# An antibody Fv against a carboxymuconolactone decarboxylase family protein

The binder covers a surface of short helical stretches and connecting loops on its target, a carboxymuconolactone decarboxylase family protein from Pseudomonadota. All structures and all shifts in affinity described here are computational predictions, and none has been checked by experiment.

Target sequence: MDYAKISKDTIGHLYAGYRSLHDPPLAAELKALIKLSVSQINGCDYCCNLHRNEALKLEVSKDKIESLPEFTISSLFSDAEKEALKWAESLTNLDGNKKVQRTELSKHFSEREIVDITICISLMHTFNRLAISMRDE

Starting Fv: VH: QVQLQQPGAELVKPGASVRLSCKASGYTYTNSYIYWVRQRPGQGLQSIGGIHPGRGETNFNERFKTKATLTVDKSSSIAYLQLNSLTSEDSAVYYCTRTVKIYNQYILYYWGQGTLVTVSA VL: DIQMTQTTSSLSASLGDRVTISCRASQDIGKHLNWYQQKPDGTVKLLIYYASNLRSGVSSRFSGSGSGTDYSLTIKNLEQEDIATYFCQQSKDLPLTFGGGTKLEIK

Predicted complex (target, then binder):
Amino acid sequence: MDYAKISKDTIGHLYAGYRSLHDPPLAAELKALIKLSVSQINGCDYCCNLHRNEALKLEVSKDKIESLPEFTISSLFSDAEKEALKWAESLTNLDGNKKVQRTELSKHFSEREIVDITICISLMHTFNRLAISMRDE
Amino acid sequence: QVQLQQPGAELVKPGASVRLSCKASGYTYTNSYIYWVRQRPGQGLQSIGGIHPGRGETNFNERFKTKATLTVDKSSSIAYLQLNSLTSEDSAVYYCTRTVKIYNQYILYYWGQGTLVTVSA
Amino acid sequence: DIQMTQTTSSLSASLGDRVTISCRASQDIGKHLNWYQQKPDGTVKLLIYYASNLRSGVSSRFSGSGSGTDYSLTIKNLEQEDIATYFCQQSKDLPLTFGGGTKLEIK
Repeated sequence: MDYAKISKDTIGHLYAGYRSLHDPPLAAELKALIKLSVSQINGCDYCCNLHRNEALKLEVSKDKIESLPEFTISSLFSDAEKEALKWAESLTNLDGNKKVQRTELSKHFSEREIVDITICISLMHTFNRLAISMRDE
Repeated sequence: QVQLQQPGAELVKPGASVRLSCKASGYTYTNSYIYWVRQRPGQGLQSIGGIHPGRGETNFNERFKTKATLTVDKSSSIAYLQLNSLTSEDSAVYYCTRTVKIYNQYILYYWGQGTLVTVSA
Repeated sequence: DIQMTQTTSSLSASLGDRVTISCRASQDIGKHLNWYQQKPDGTVKLLIYYASNLRSGVSSRFSGSGSGTDYSLTIKNLEQEDIATYFCQQSKDLPLTFGGGTKLEIK
């Protein structure tokens, strides 16, 4: 199904929302890593390929991209990146302690950045679901 | 890189029970399943079951439902496998693993070194 | 239960060779196929997940392929450290099940 043509106006608004997540304040490299992480967890092959290439174009090292499943123990990720990626995992898996995690996020990110990270995660779920359920192979 | 610490060996008598431990080394939290895998001498790998440390949810290979009990001590970050009514057929290496969720599946990403259980009279 | 079959239980090869280990599932597992290496001392590590994704830190001499029911692991430029038993494992359905293993030896 070509959902981008079938629901052109609605899809257009979603893309516009996505484009409004600017650097600054949301770092482009972090945005790419969040999108890739969420796509990997949800199992969207198309989205994983797209956002892996996005990260490579932003000059994120191949080693860092390959280490993303193990980010919690990898020295290639900053503490800020680790907290953002933990947030993405918790929202994706519907687990974790959101109150504690928001406190940890506030040590690294402004309120605007935390909201933008959360929107990025939510939009990636939307596009993962569209791609997984409706893309023709 | 050692992420999961297991005792090297346990010697037990037939009919007894044993409780095998698995402690996460060097970090304080995982919010993903801990799985246990058995390997009898000269045999392949066989899954026993898993436990989610945060939710307490378990799943078992049907073969082990009455043989095995899975628990977690959250305060110490230790997972336990208890094996009951031991026989010589239970002599094996028992691995603990911690998973990472990728492609909507739990991948056995981190492995302990295994505990050799010997059941001998 | 999904049965995983590795028809070759033992494989002998020379240093520098390219070897391929096959794995078949009893039903379509949608690339939910992982490969593990067990060294002679019993240590086990993940090599490849989701049929073809190389775990960080694993040599690029290893590669995985396949879909549906048929999967393979390829090791090129075989080295002494590759002496091990290789297991495939499906994560499509519970219980998680492993192939019988393929023991790789250097002649």

Numbering runs sequentially along each chain and follows no antibody scheme. Binder residues are labelled VH or VL, and unlabelled residues belong to the target.

The covered surface has three parts: a helix end and turn from Gln40 to Asp45, an acidic stretch from Glu66 to Ile73 with Pro69 in its central loop, and a patch around Asn93 and Asp95. CDR-H3 reaches all three, while CDR-L2 meets the first two and CDR-H1 the third. Each mutant is made from the best design so far, called the baseline, and is compared with it.

## CDR-H3 and the neighbouring CDR-L2

Arginine in place of VH Asn104, in CDR-H3, is expected to leave affinity about the same. Both residues form a main-chain hydrogen bond with Ile41, which needs no particular side chain. Arginine adds contact with Asn42, but hydrogen bonds from VH Asn31 to Asp95 and from VL Tyr50 to Asp45 disappear, perhaps offsetting it. The baseline stands.

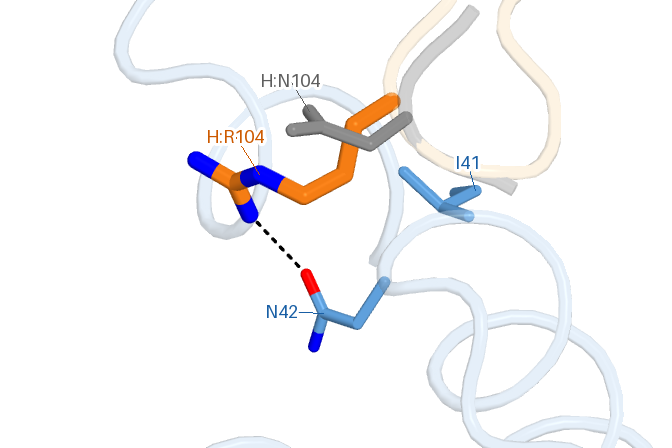
Arginine in place of VH Asn104 beside Ile41 and Asn42, with the old side chain in gray, the new one in orange and target residues in blue. In every panel, a dashed line is a polar contact in that particular model; only those that persist from model to model count as bonds in the text.

With threonine in place of VL Ala51, in CDR-L2, no real difference in affinity is predicted. Neither residue keeps in contact with the target, so the added hydroxyl has no partner there. The change is set aside.

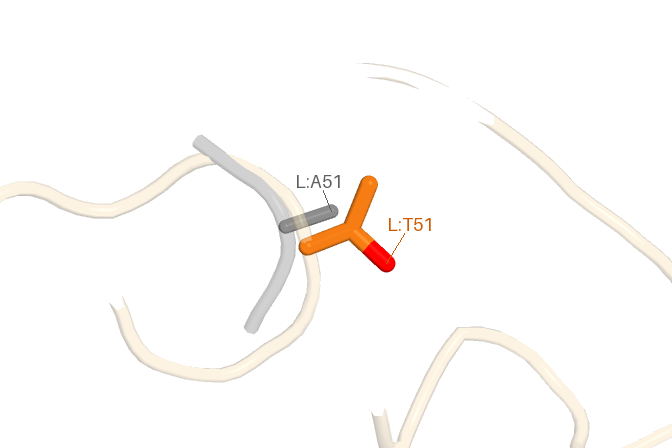
Threonine in place of VL Ala51, with no target residue near enough to draw.

Proline in place of VH Tyr110, at the end of CDR-H3, is expected to reduce affinity. The tyrosine hydrogen-bonds to Glu70 and lies against both Glu70 and Ile73. Proline makes no lasting contact, and the Fv settles in a different orientation. Losing the ring and hydroxyl probably matters, although proline's restricted backbone may also disturb the loop. The tyrosine stays.

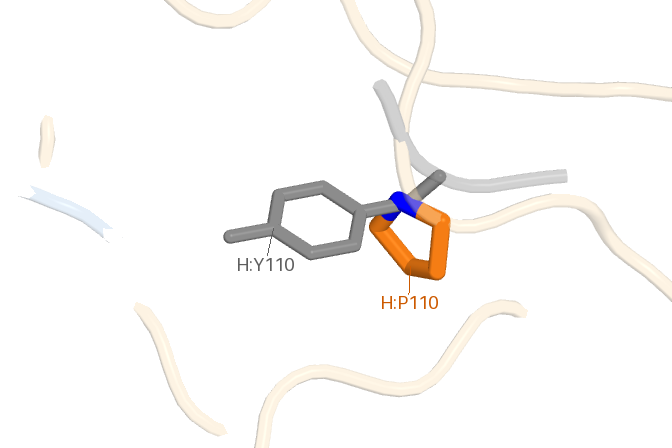
Proline in place of VH Tyr110, with the old binder laid onto the new pose and no target residue near enough to draw.

A mutant with asparagine in place of both VH Tyr103 and VH Tyr110 is expected to reduce affinity sharply. In the baseline, VH Tyr103 of CDR-H3 pairs its backbone with that of Gln40 and rests on Gly43, a residue whose lack of a side chain lets a ring approach closely. The mutant cannot be placed reliably on the target. Small amides are probably poor substitutes for these broad rings, but the loss cannot be divided between the positions. Neither change is kept.

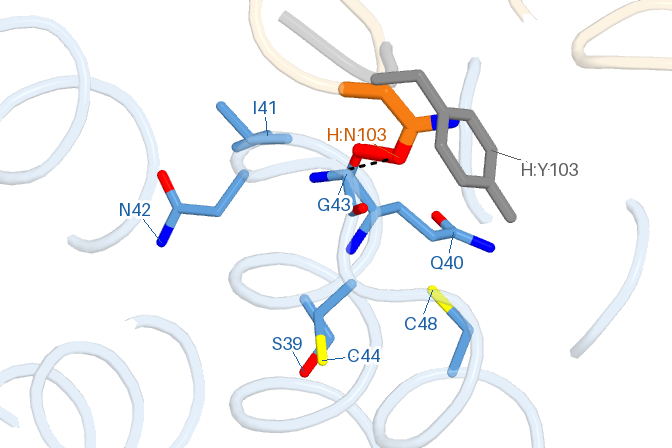
Asparagine in place of VH Tyr103, shown with target residues Ser39 to Cys44 and Cys48.

A large drop in affinity is also predicted for arginine in place of VH Tyr103 together with alanine in place of VL Ser56, in CDR-L2. The serine had touched Glu66 and Ser67 and hydrogen-bonded to the latter, which alanine's side chain cannot do. Again no dependable binding arrangement emerges, and the mutant is discarded. Both mutants lacking VH Tyr103 fare badly, suggesting a need for its ring, though each carries a second change.

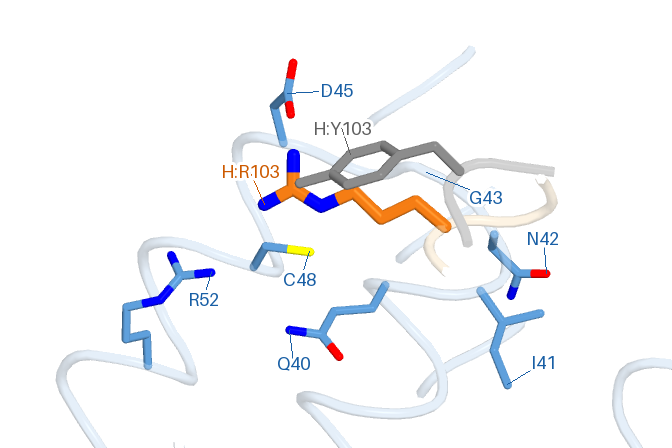
Arginine in place of VH Tyr103, laid onto the earlier design's pose near Gln40 to Gly43, Asp45, Cys48 and Arg52.

Arginine in place of VH Lys101, in CDR-H3, is expected to reduce affinity. It keeps the positive charge, the contact with Ile41 and the hydrogen bond to Asn93. Elsewhere VH Tyr29 gains contact with Gly96, but VH Val100 leaves Pro69 and the VH Tyr110 ring lifts from Glu70. The bulkier guanidinium group may displace the loop, so that even a conservative change carries a cost. Lysine is retained.

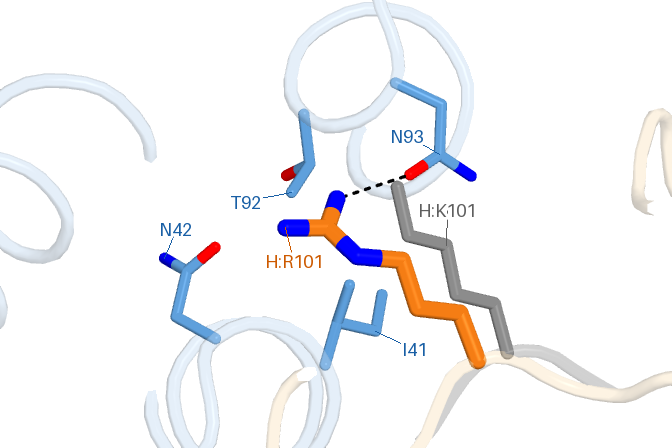
Arginine in place of VH Lys101, with Ile41, Asn42, Thr92 and Asn93.

Leucine in place of VH Ile102, the next residue in the loop, is expected to enhance affinity. Both isomers lie against Gln40 and Pro69, bridging two parts of the surface. VH Gln1 now reaches Ile73 and VL Ser56 hydrogen-bonds to Glu70, while VH Tyr110 loses its close fit against Glu70 and VL Tyr50 its bond to Asp45. These exchanges do not clearly explain the gain; possibly a side chain unbranched at the beta carbon fits more easily. This mutant becomes the baseline.

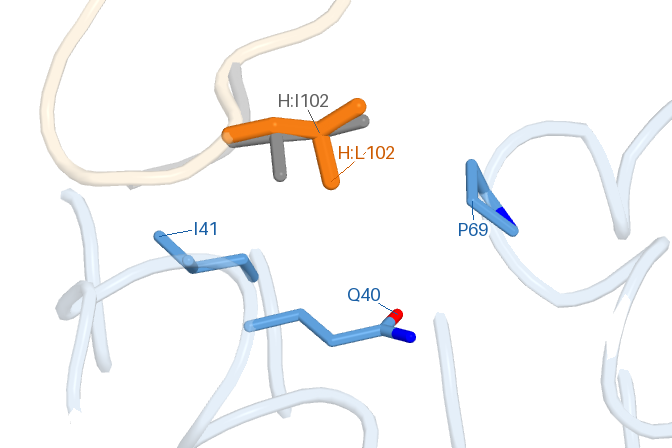
Leucine in place of VH Ile102, with Gln40, Ile41 and Pro69.

## Around Asp95 and Glu70

For alanine in place of VH Asn31, in CDR-H1, predicted affinity is essentially unchanged. The asparagine only grazes Asp95 in this baseline, so its amide seems to contribute little. Alanine sits against the same residue, and VH Gln1 loses touch with Ile73. The change is not adopted.

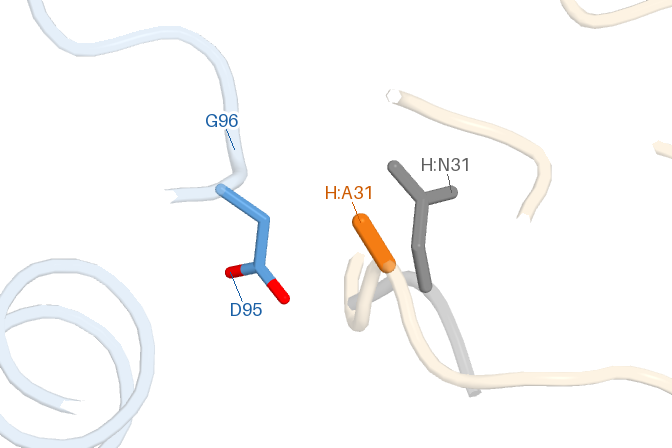
Alanine in place of VH Asn31, beside Asp95 and Gly96.

Phenylalanine in place of VH Tyr109, in CDR-H3, is expected to enhance affinity. Tyrosine touched Pro69 and Glu70 without forming a hydrogen bond to the target; phenylalanine touches only Glu70. Next door, VH Tyr110 lies against Glu70 and hydrogen-bonds to it, and VL Lys31 gains a salt bridge with Asp45. The contact of VH Gln1 with Ile73 is lost, as are hydrogen bonds from VH Tyr103 to Asp45 and from VL Ser56 to Glu70. Removing an unpaired hydroxyl may lower the cost of burying the ring and let its neighbour settle. The change joins VH Leu102 in the baseline.

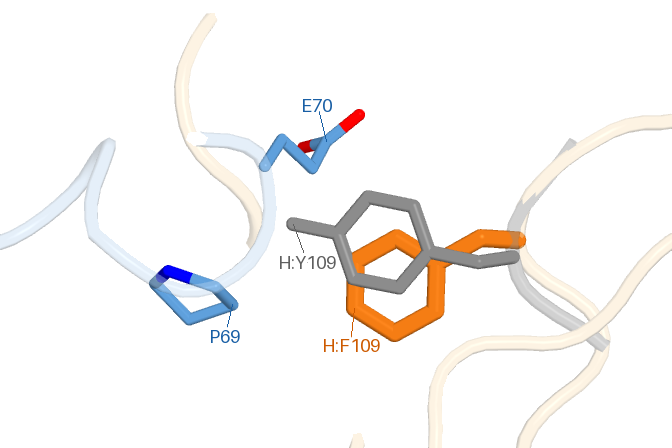
Phenylalanine in place of VH Tyr109, beside Pro69 and Glu70.

Glutamate in place of VH Gly54, in CDR-H2, is expected to have little effect on affinity. Glycine made no persistent contact. Glutamate hydrogen-bonds to the backbone of Gly96 but brings its negative charge close to Asp95, and the two effects plausibly cancel. Glycine remains.

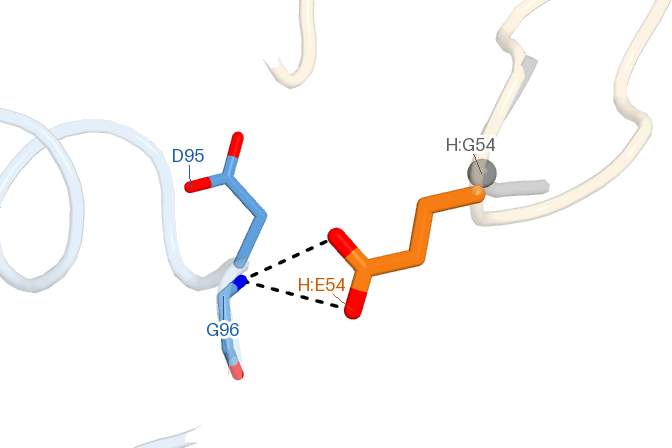
Glutamate in place of VH Gly54, near Asp95 and Gly96.

Predicted affinity likewise holds steady with serine in place of VH Gln105. Although this position belongs to CDR-H3, neither side chain engages the target consistently, so shortening it gives up no contact. The baseline is unaltered.

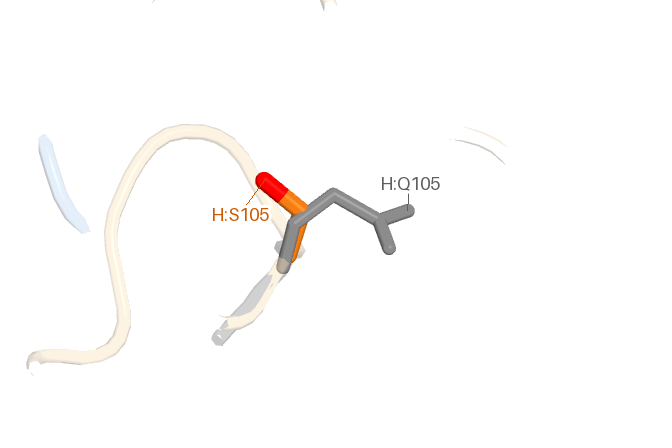
Serine in place of VH Gln105, with no target residue near enough to draw.

## The Gln40 turn and the rim of the interface

Tyrosine in place of VH Leu102, combined with arginine in place of VH Asn104, is expected to enhance affinity. Tyrosine spans Gln40 and Pro69 with a broader, flatter surface, and aromatic rings often stack well on proline. Arginine keeps the main-chain bond to Ile41 and adds contact with Asn42. VH Val100 closes on Pro69, and VH Tyr103 leans on Gln40 and hydrogen-bonds to Asp45, while VL Lys31 and VL Tyr50 let go of Asp45. The arginine alone was neutral in the starting design, which hints at a role for the tyrosine, but that change is never tested alone. Both pass into the baseline.

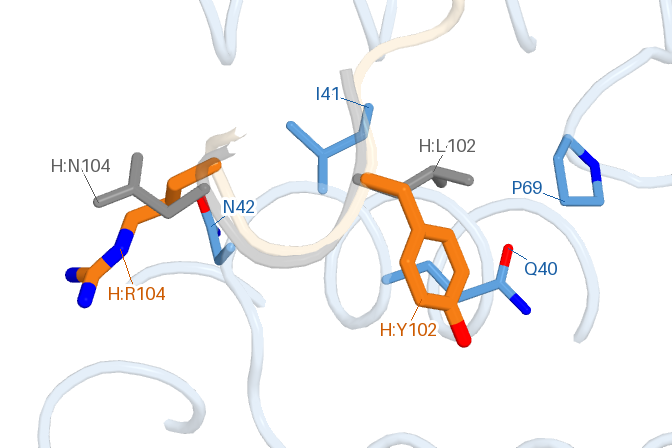
Tyrosine in place of VH Leu102 and arginine in place of VH Asn104, with Gln40, Ile41, Asn42 and Pro69.

Arginine in place of VH Asn31, together with aspartate in place of the framework residue VL Tyr49, is expected to reduce affinity greatly. The asparagine lay against Asp95 and the tyrosine just brushed Pro69; the mutant yields no trustworthy model of the complex. Arginine might crowd a site that accepts alanine, or aspartate might replace a supporting ring with a negative charge near the acidic stretch. The causes cannot be separated, and both changes are dropped.

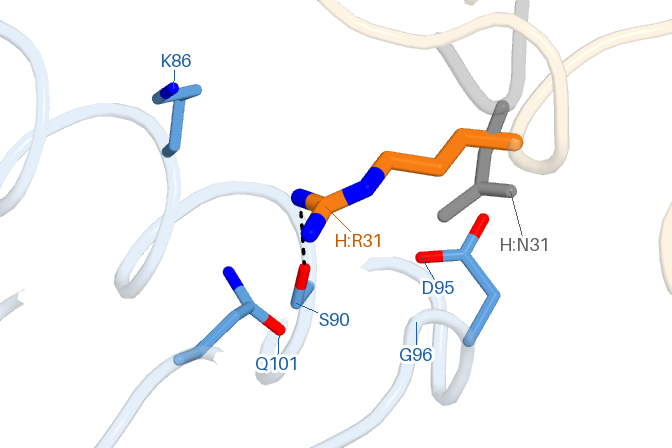
Arginine in place of VH Asn31, with Lys86, Ser90, Asp95, Gly96 and Gln101.

With lysine in place of VH Arg55, in CDR-H2, affinity is expected to stay level. A salt bridge with Asp95 gives way to a hydrogen bond with the backbone of Asn93, and VH Asn31 picks up a hydrogen bond to Asp95. This patch appears to accept either polar arrangement, and arginine stays.

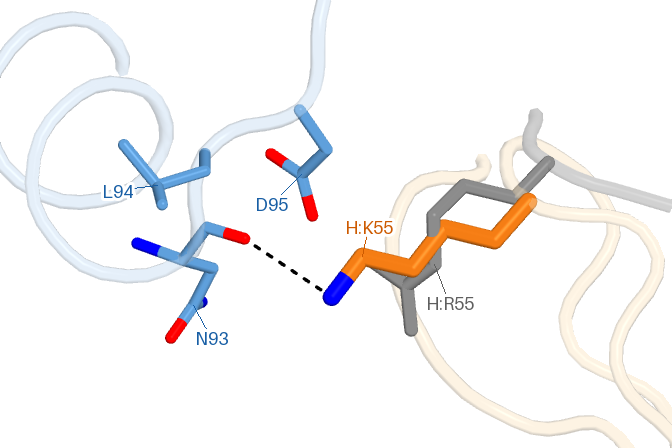
Lysine in place of VH Arg55, near Asn93, Leu94 and Asp95.

Aspartate in place of VH Tyr27, in CDR-H1, paired with alanine in place of VL Ser56, makes no appreciable difference to predicted affinity. The tyrosine only skimmed Thr72 and Ile73, whereas aspartate forms a salt bridge with Lys86. Alanine gives up the hydrogen bond to Ser67 and keeps faint contact with Glu66, Ser67 and Glu70. A gain may balance a loss, or both may be minor. Tolerance of alanine here points toward VH Arg103 as the main problem in the earlier pairing, though the backgrounds differ. The baseline is retained.

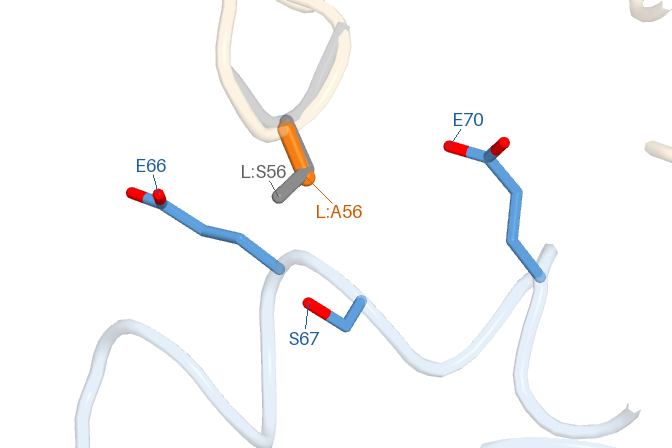
Alanine in place of VL Ser56, with Glu66, Ser67 and Glu70.

## The resulting interface

The best design has tyrosine in place of VH Ile102, arginine in place of VH Asn104 and phenylalanine in place of VH Tyr109, all in CDR-H3. Together they are expected to enhance affinity greatly over the starting Fv, and the interface is modelled with confidence.

Final Fv: VH: QVQLQQPGAELVKPGASVRLSCKASGYTYTNSYIYWVRQRPGQGLQSIGGIHPGRGETNFNERFKTKATLTVDKSSSIAYLQLNSLTSEDSAVYYCTRTVKYYRQYILFYWGQGTLVTVSA VL: DIQMTQTTSSLSASLGDRVTISCRASQDIGKHLNWYQQKPDGTVKLLIYYASNLRSGVSSRFSGSGSGTDYSLTIKNLEQEDIATYFCQQSKDLPLTFGGGTKLEIK

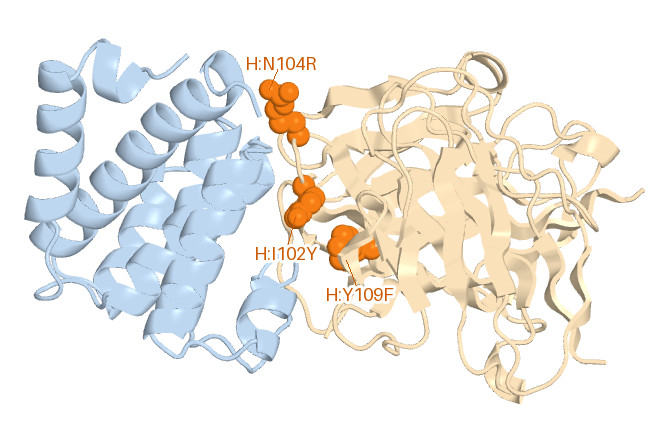
The whole final complex, with the target in pale blue, the binder in pale orange and side chains that differ from the start as orange spheres.

The predictions favor a binder whose CDR-H3 carries the interface, pairing its backbone with Gln40 and Ile41 through VH positions 103 and 104. They favor lysine at VH 101 for Ile41 and Asn93, and tyrosine at VH 103 over the Gly43 turn, where it also meets Asp45 and Cys48. Across Gln40 and Pro69, leucine at VH 102 is preferred to isoleucine, and tyrosine does better still when accompanied by VH Arg104. Glu70 is best served by a plain aromatic ring at VH 109 and a hydrogen-bonding tyrosine at VH 110, which also covers Ile73.

At the rim, VL Arg55 and VH Arg55 supply positive charge opposite Glu70 and Asp95, but the new polar contacts tried at Gly96 and Lys86 bring no net predicted gain. The models argue against arginine at VH 101, proline at VH 110, the tested combinations that remove VH Tyr103, and the pairing of VH Arg31 with VL Asp49. Above all, they favor well-fitted rings on the patch formed by Gln40, Gly43, Pro69 and Glu70.